Interviewer: The target is a DUF86 domain-containing protein from Actinomycetota: MVDVSRIDELLTMLARYVRILRKLAELPLDEYQKDPRNFGSAERFLQLAIETTLSIGHHIIATSGFDQPTSYADVFRVMGKERVLKMDFAATLEPMARMRNRLVHHYEDIEPARVYEVLRTHLDDFDRFARAIAEYIEAVQS

The starting design is a 63-residue minibinder: SKSVNELLDAAKEQLAGDPLLVLVLERMRRDYREEGGGDDDDGELAIQYKQSLFSLVIAFKNA

Folding the sequences together gives this model.
């Protein structure tokens, strides 16, 4: 049975991380790049936001008796298959798992401009994900 | 002496530019109502929700 209180805790964590990322995205690229505190923070909070998204998905999969995912990207496929997310939206989230893997390997150089582009163009995916989750758990609660 | 619902309304206004925060606040309002909370409730449920809301607003202002 889905633990709605746990999902709400994870949604709150996600909201906090995304708020920080949005503030970093407001910086001009040149200002973002010149201070490692900007892109270091962005890398860390982007990793945390993605991991929180995956944790929400994994919790729903585990507690609903859905098929076990075979990888991080498979979490989103299972959520689409089970109609927690629309299938086309779920597919657009699969690159998020690859980004998480790159961020975890902190010994690899990630171009700060690449992370900045994610902040500028993909943060709305977290809003859309969170809304889909809230709608799903509200339907399960009724 | 504001109600939980009045404090939630104020928090939504303070944080209106953040759709995820608004969603979290509306989740909190729904949970309060589902647990039997109302506008005139000054009992322990209302106190608990006011404390949680205060902590959430502080955490988001500091983010």
């Amino acid at each position: 049975m889905v633990d709605v209180s746990r999902i709400d805790e994870l949604l709150t964590m996600l909201a906090r991380y995304v708020r920080i990322l949005r503030k970093l995205a407001e910086l001009p690229l040149d200002e973002y790049q010149k201070d490692p505190r900007n892109f270091g923070s962005a890398e860390r909070f982007l990793q945390l936001a993605i991991e929180t998204t995956l944790s929400i998905g994994h919790h729903i999969i585990a507690t609903s008796g859905f098929d076990q995912p075979t990888s991080y990207a498979d979490v989103f496929r299972v959520m689409g298959k089970e109609r927690v997310l629309k299938m086309d939206f779920a597919a657009t989230l699969e690159p998020m798992a690859r980004m998480r893997n790159r961020l975890v390997h902190h010994y690899e150089d990630i171009e700060p401009a690449r992370v900045y582009e994610v902040l500028r163009t993909h943060l709305d995916d977290f809003d859309r994900f969170a809304r889909a989750i809230a709608e799903y758990i509200e339907a399960v609660q009724s | 002496s504001k109600s939980v619902n009045e404090l939630l309304d104020a928090a939504k206004e303070q944080l209106a530019g953040d759709p995820l925060l608004v969603l979290v606040l509306e989740r909190m309002r729904r949970d309060y109502r589902e647990e039997g909370g109302g506008d005139d409730d000054d009992g322990e449920l209302a106190i608990q929700y006011k404390q949680s809301l205060f902590s959430l607003v502080i955490a988001f202002k500091n983010a």

Where do the two meet?

Designer: On a helical surface of the target, where nonpolar residues such as Leu11, Ala15, Val18 and Ala130 lie among charged ones, including Asp8, Arg16, Arg19 and Glu138. The binder mainly presents its second helix. All structures and outcomes here are computed predictions, with no experiment to confirm them.

Interviewer: Is the binder's Ala59 to Glu tolerated without loss of affinity?

Designer: Yes, predicted affinity is about unchanged. Ala59, in the third helix, only grazes the target's Arg16. Glutamate rests against it and forms a salt bridge, but with other contacts also shifting, there is no net gain. Alanine stays.

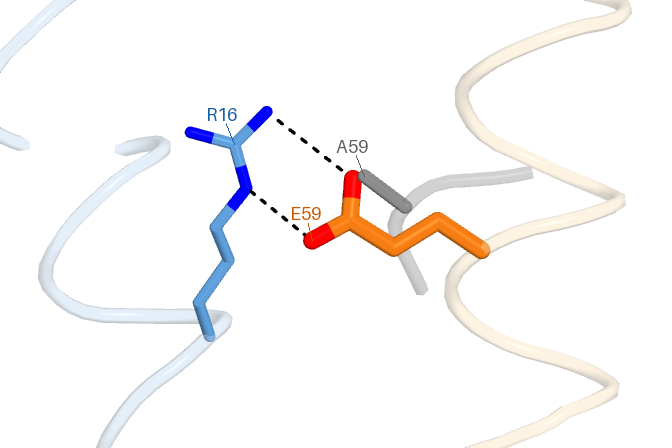
Ala59 to Glu beside the target's Arg16, with the old side chain gray, the new one orange and target residues blue. These views use one predicted model apiece and draw its polar contacts as dashes; the description keeps to bonds found in a majority of the models.

Interviewer: What is the expected affinity change for the Val24 to Ala mutant?

Designer: A predicted decrease. Val24, in the second helix, sits against the target's Leu11 and Thr12. The mutant has no reliable bound structure, but alanine is probably too short to cover that patch.

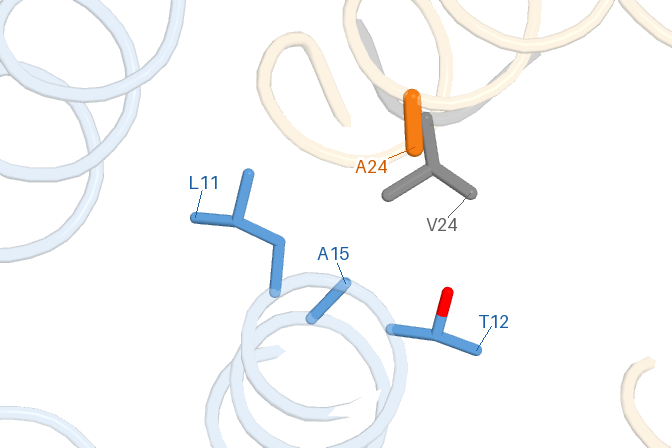
Val24 to Ala, with the target's Leu11, Thr12 and Ala15.

Interviewer: Up, down, or flat: binding after Leu20 to Ala?

Designer: Down, in the prediction. From the second helix, Leu20 reaches the target's Ala15, Val18, Phe126, Asp127 and Ala130. The mutant's placement is uncertain, though alanine presumably leaves this largely nonpolar hollow underfilled.

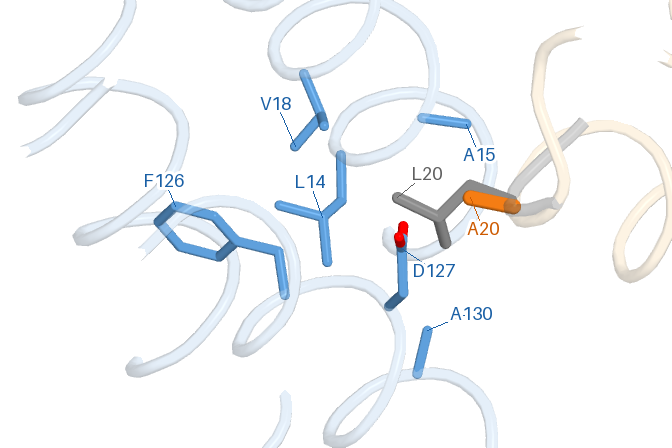
Leu20 to Ala, with the target's Ala15, Val18, Phe126 and Ala130.

Interviewer: Would Leu20 to Phe likely compromise the binder's hold on the target?

Designer: Yes, the modelled hold weakens, and no dependable arrangement emerges. Phenylalanine is still hydrophobic, which suggests that shape matters too: a broad, rigid ring may not fit where leucine does.

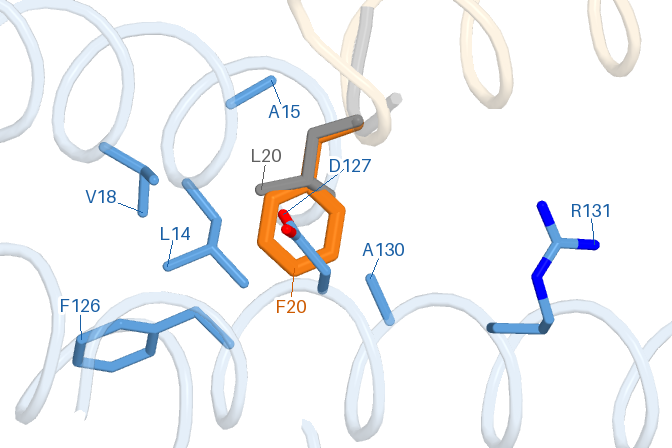
Leu20 to Phe, with the target's Leu14, Val18, Phe126 and Ala130.

Interviewer: Is Leu20 to Ile tolerated?

Designer: Yes, with computed affinity about the same. Isoleucine keeps the target's Ala15, Asp127 and Ala130, trading Val18 and Phe126 for Leu11 and Leu14. Elsewhere, the binder's Leu21 gains packing while its Arg27 loses a salt bridge. An aliphatic chain of equal size seems to serve, but the working design retains leucine.

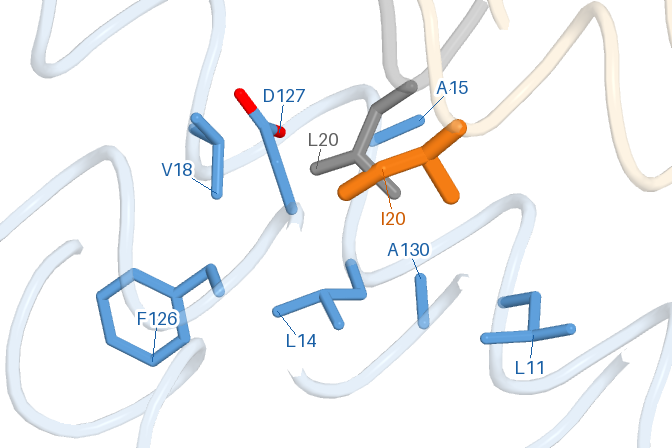
Leu20 to Ile, with the target's Leu11, Leu14, Ala15 and Ala130.

Interviewer: What change is expected from Leu23 to Gln?

Designer: A decrease in predicted affinity. Leu23, in the second helix, lies against the target's Ala130, Arg131 and Ala134. The mutant cannot be placed with confidence, and a polar amide is probably a poor partner for those alanine methyl groups.

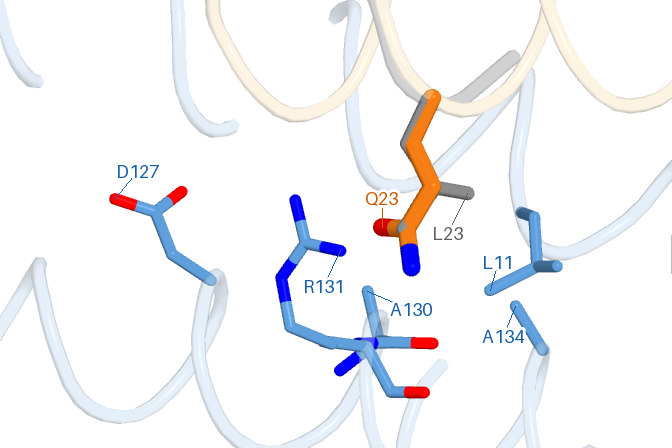
Leu23 to Gln, with the target's Ala130, Arg131 and Ala134.

Interviewer: Does binding go up, go down or stay flat after Leu23 to Tyr?

Designer: Predicted binding goes down. No trustworthy structure shows the new contacts, but tyrosine's ring and hydroxyl may be too bulky where leucine lies close to the target helix.

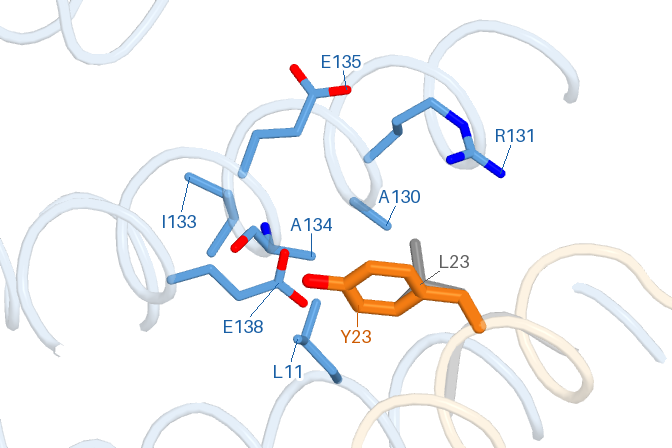
Leu23 to Tyr, with the target's Ala130, Arg131, Ala134 and Glu138.

Interviewer: Would Leu15 to Phe compromise the hold?

Designer: Unlikely; the hold is predicted to tighten. The binder's Leu15, in the first helix, hardly reaches the target's Arg19, whereas phenylalanine settles against it. Aromatic rings pair well with arginine's flat, positive end, which may explain the gain. Phe15 joins the working design.

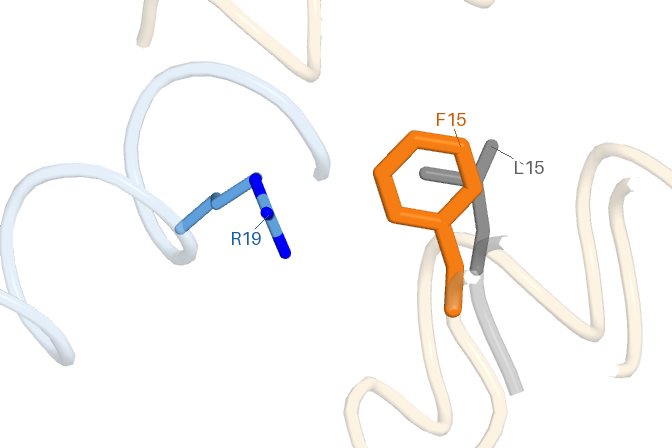
Leu15 to Phe, with the target's Arg19.

Interviewer: Can Leu21 to Ile be made without losing affinity?

Designer: No, predicted affinity falls sharply. Leu21, in the second helix, only brushes the target's Ala15, and the mutant has no convincing placement. So light a contact does not explain so large a loss.

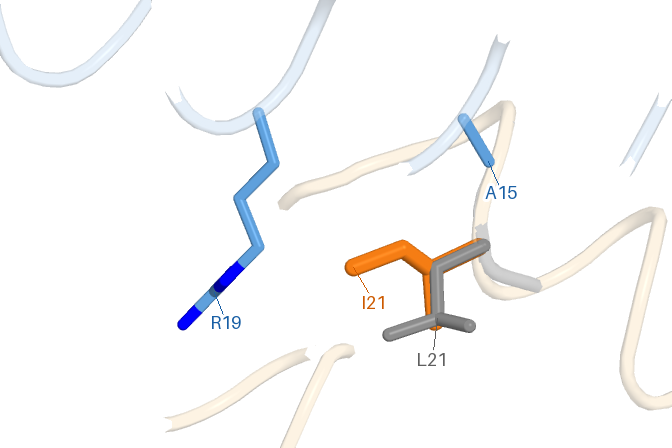
Leu21 to Ile, with the target's Ala15 and Arg19.

Interviewer: What is the expected affinity change for Arg30 to Lys?

Designer: None to speak of is predicted. Either side chain extends from the second helix to lie against the target's Glu138, so one long, positive residue appears to stand in for the other. Arginine stays.

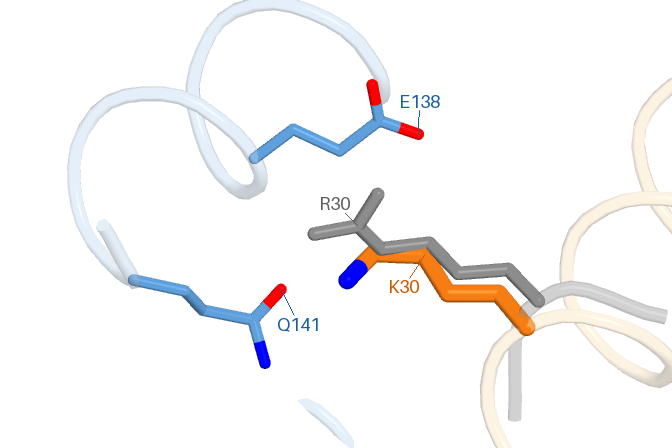
Arg30 to Lys, with the target's Glu138 and Gln141.

Interviewer: Up, down, or flat after Phe60 to Tyr?

Designer: Modelled binding is down. Both rings, on the third helix, contact the target's Ala15, Arg16 and Arg19, but a backbone hydrogen bond moves from Arg19 to Arg16. The binder's Phe15 and Asp18 also lose their interactions with Arg19, and its Pro19 leaves the target's Asp127. The added hydroxyl may shift the binder, costing more than its Arg27 gains by meeting the target's Ala134.

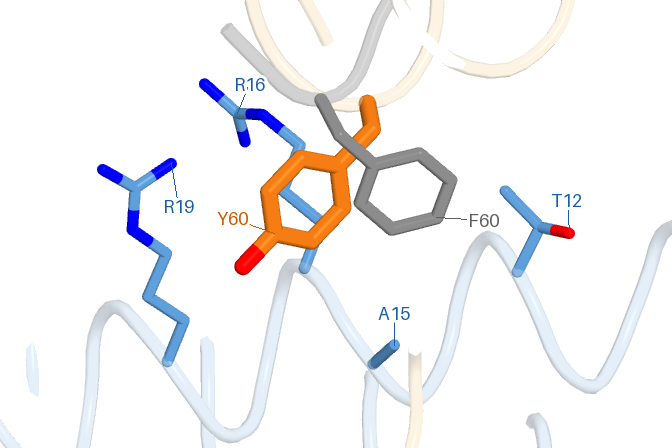
Phe60 to Tyr, with the target's Ala15, Arg16 and Arg19.

Interviewer: Would Asp18 to Gln loosen the binder's grip?

Designer: Yes, a looser grip is predicted. Asp18, in the loop before the second helix, forms a salt bridge with the target's Arg19. The mutant's position is unclear, but neutral glutamine cannot supply that charge pairing, which is the likely cost.

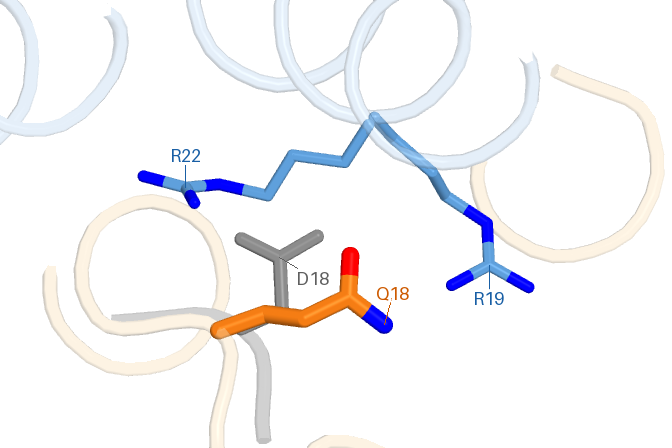
Asp18 to Gln, with the target's Arg19 and Arg22.

Interviewer: Is Leu23 to Arg tolerated without loss of affinity?

Designer: No, the computed loss is large, and no reliable complex results. The replacement would put a long, charged chain against the target's Ala130 and Ala134, beside the positive Arg131. Poor packing and repulsion may both contribute.

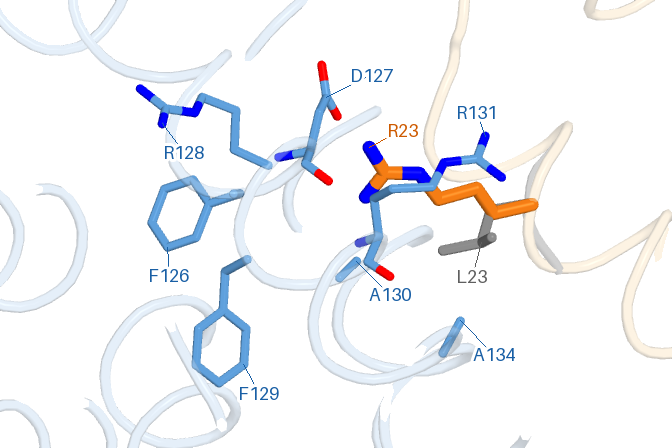
Leu23 to Arg, with the target's Asp127, Ala130, Arg131 and Ala134.

Interviewer: How is affinity expected to change with Leu21 to Tyr?

Designer: A steep decrease is predicted. Leucine's faint contact with the target's Ala15 offers little explanation, and the mutant's contacts are uncertain. Perhaps there is no room here for a large ring.

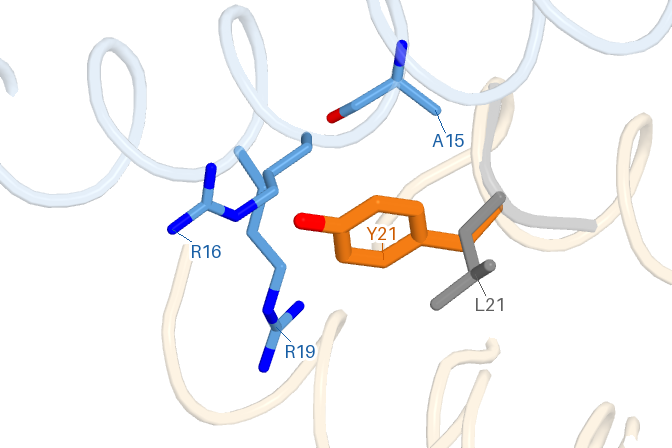
Leu21 to Tyr, with the target's Ala15, Arg16 and Arg19.

Interviewer: Up, down, or flat: binding after Leu20 to Asn?

Designer: Far down, by prediction. In the working design, Leu20 nestles among the target's Leu14, Ala15, Val18 and Ala130. The mutant finds no clear seat, plausibly because burying an amide there strips away its water without offering good hydrogen bonds in return.

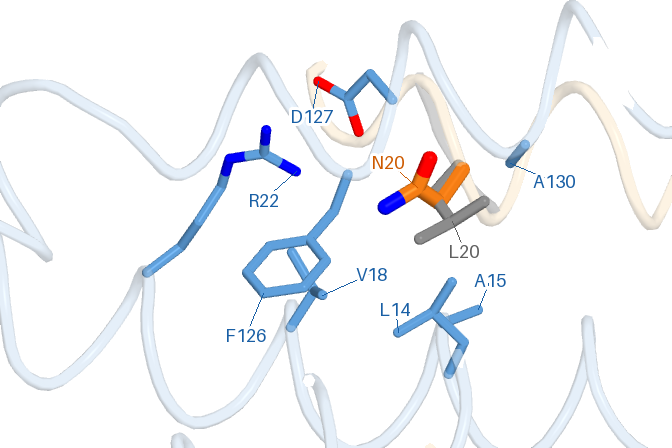
Leu20 to Asn, with the target's Leu14, Ala15, Val18 and Ala130.

Interviewer: Would Arg27 to Met likely compromise the hold?

Designer: Yes, the modelled hold weakens severely. Arg27, in the second helix, lies against the target's Ile137 and Asp8 and forms a salt bridge with the latter. The mutant's arrangement is unresolved, but methionine offers length without charge, so the missing salt bridge probably matters.

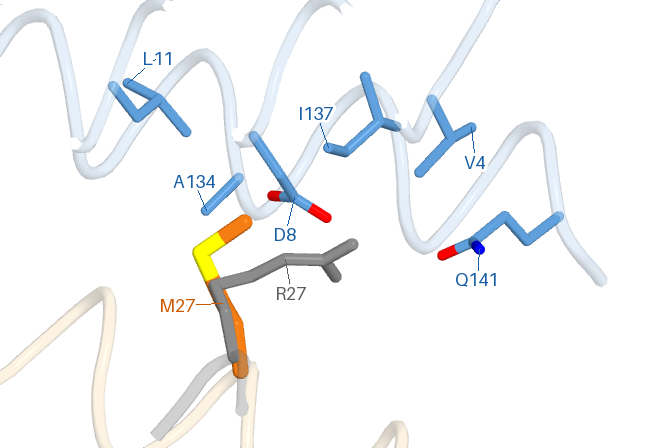
Arg27 to Met, with the target's Asp8, Ile137 and Gln141.

Interviewer: Is Leu21 to Val tolerated?

Designer: Yes, and predicted affinity even improves. Leucine skims the target's Ala15, and valine only skims Ala15 and Arg19, while the binder's Phe60 stops packing against Arg19. These contacts don't account for the gain. Smaller size may help, since isoleucine, similarly branched but larger, fares so poorly. Val21 joins Phe15 in the working design.

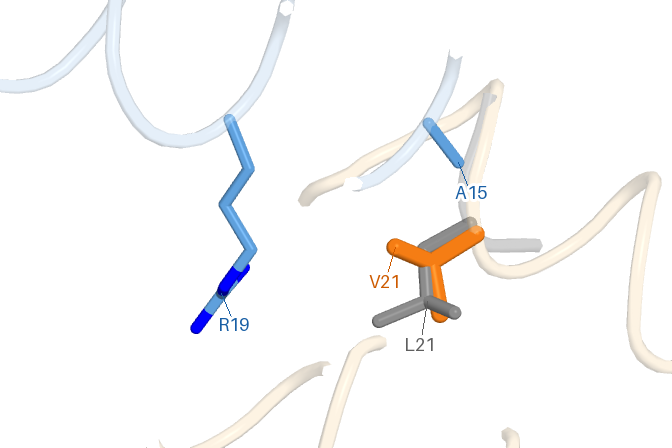
Leu21 to Val, with the target's Ala15 and Arg19.

Interviewer: What is the expected affinity change for Ala59 to Gln?

Designer: A large predicted decrease. Alanine scarcely meets the target's Arg16, and the mutant yields no dependable structure. A longer chain here may carry a cost that glutamate offsets with its salt bridge, though that comparison is loose because the working design has since changed.

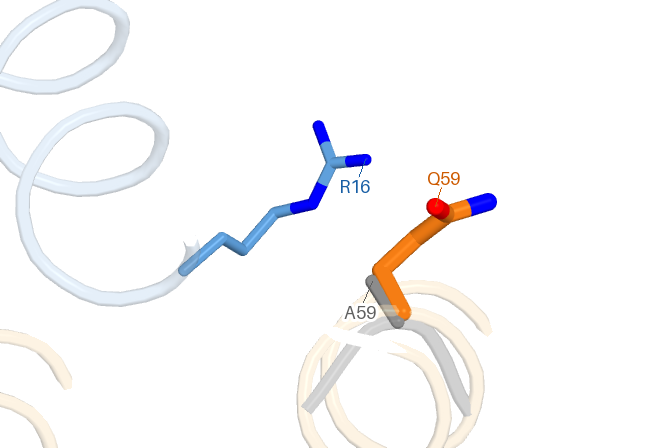
Ala59 to Gln, with the target's Arg16.

Interviewer: Is binding up, down, or flat after Asp31 to Arg?

Designer: Up, by a wide predicted margin. Asp31, in the second helix, holds a negative charge close to the target's Asp8. Arginine instead lies against Asp8 and forms a salt bridge, so the gain probably comes from turning repulsion into attraction. Arg31 is carried forward.

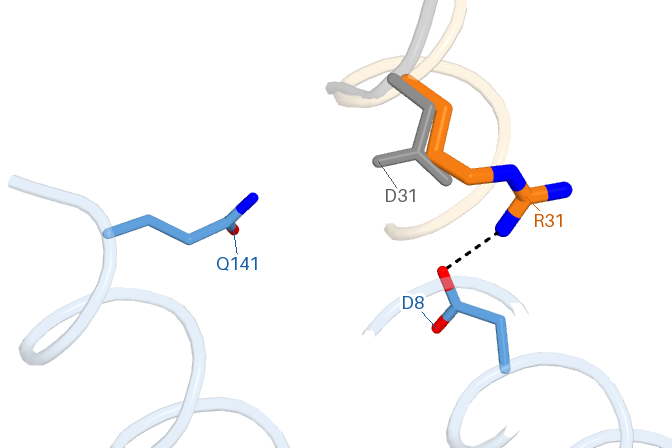
Asp31 to Arg, with the target's Asp8 and Gln141.

Interviewer: Which design ranks best overall?

Designer: The one combining Leu15 to Phe, Leu21 to Val and Asp31 to Arg. Its interface is modelled with confidence, and it is predicted to bind far better than the start. Its sequence is: SKSVNELLDAAKEQFAGDPLVVLVLERMRRRYREEGGGDDDDGELAIQYKQSLFSLVIAFKNA

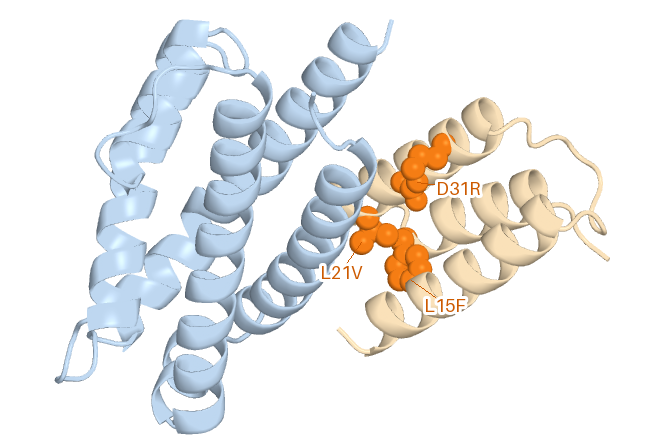
The whole final complex, with the target pale blue, the binder pale orange and side chains that differ from the start as orange spheres.

Interviewer: What does this target want from a binder?

Designer: The predictions favor an aliphatic center on the binder's second helix: leucine or isoleucine at 20 near the target's Ala15, leucine at 23 against its Ala130 and Ala134, and valine at 24 over its Leu11 and Thr12. At the binder's lightly engaged position 21, compact valine does best.

Around that center, they favor complementary charges. The binder's Arg27 and Arg31 pair with the target's Asp8, arginine or lysine at 30 meets the target's Glu138, and the binder's Asp18 pairs with the target's Arg19. Phenylalanines at binder positions 15 and 60 suit the stretch bearing the target's Arg16 and Arg19.

They disfavor shrinking binder positions 20 or 24 to alanine, putting aromatic or polar side chains at 20 or 23, and using isoleucine or tyrosine at 21, glutamine at 59 or tyrosine at 60. They also argue against removing the charge at 18 or 27, or leaving an acidic residue facing the target's Asp8.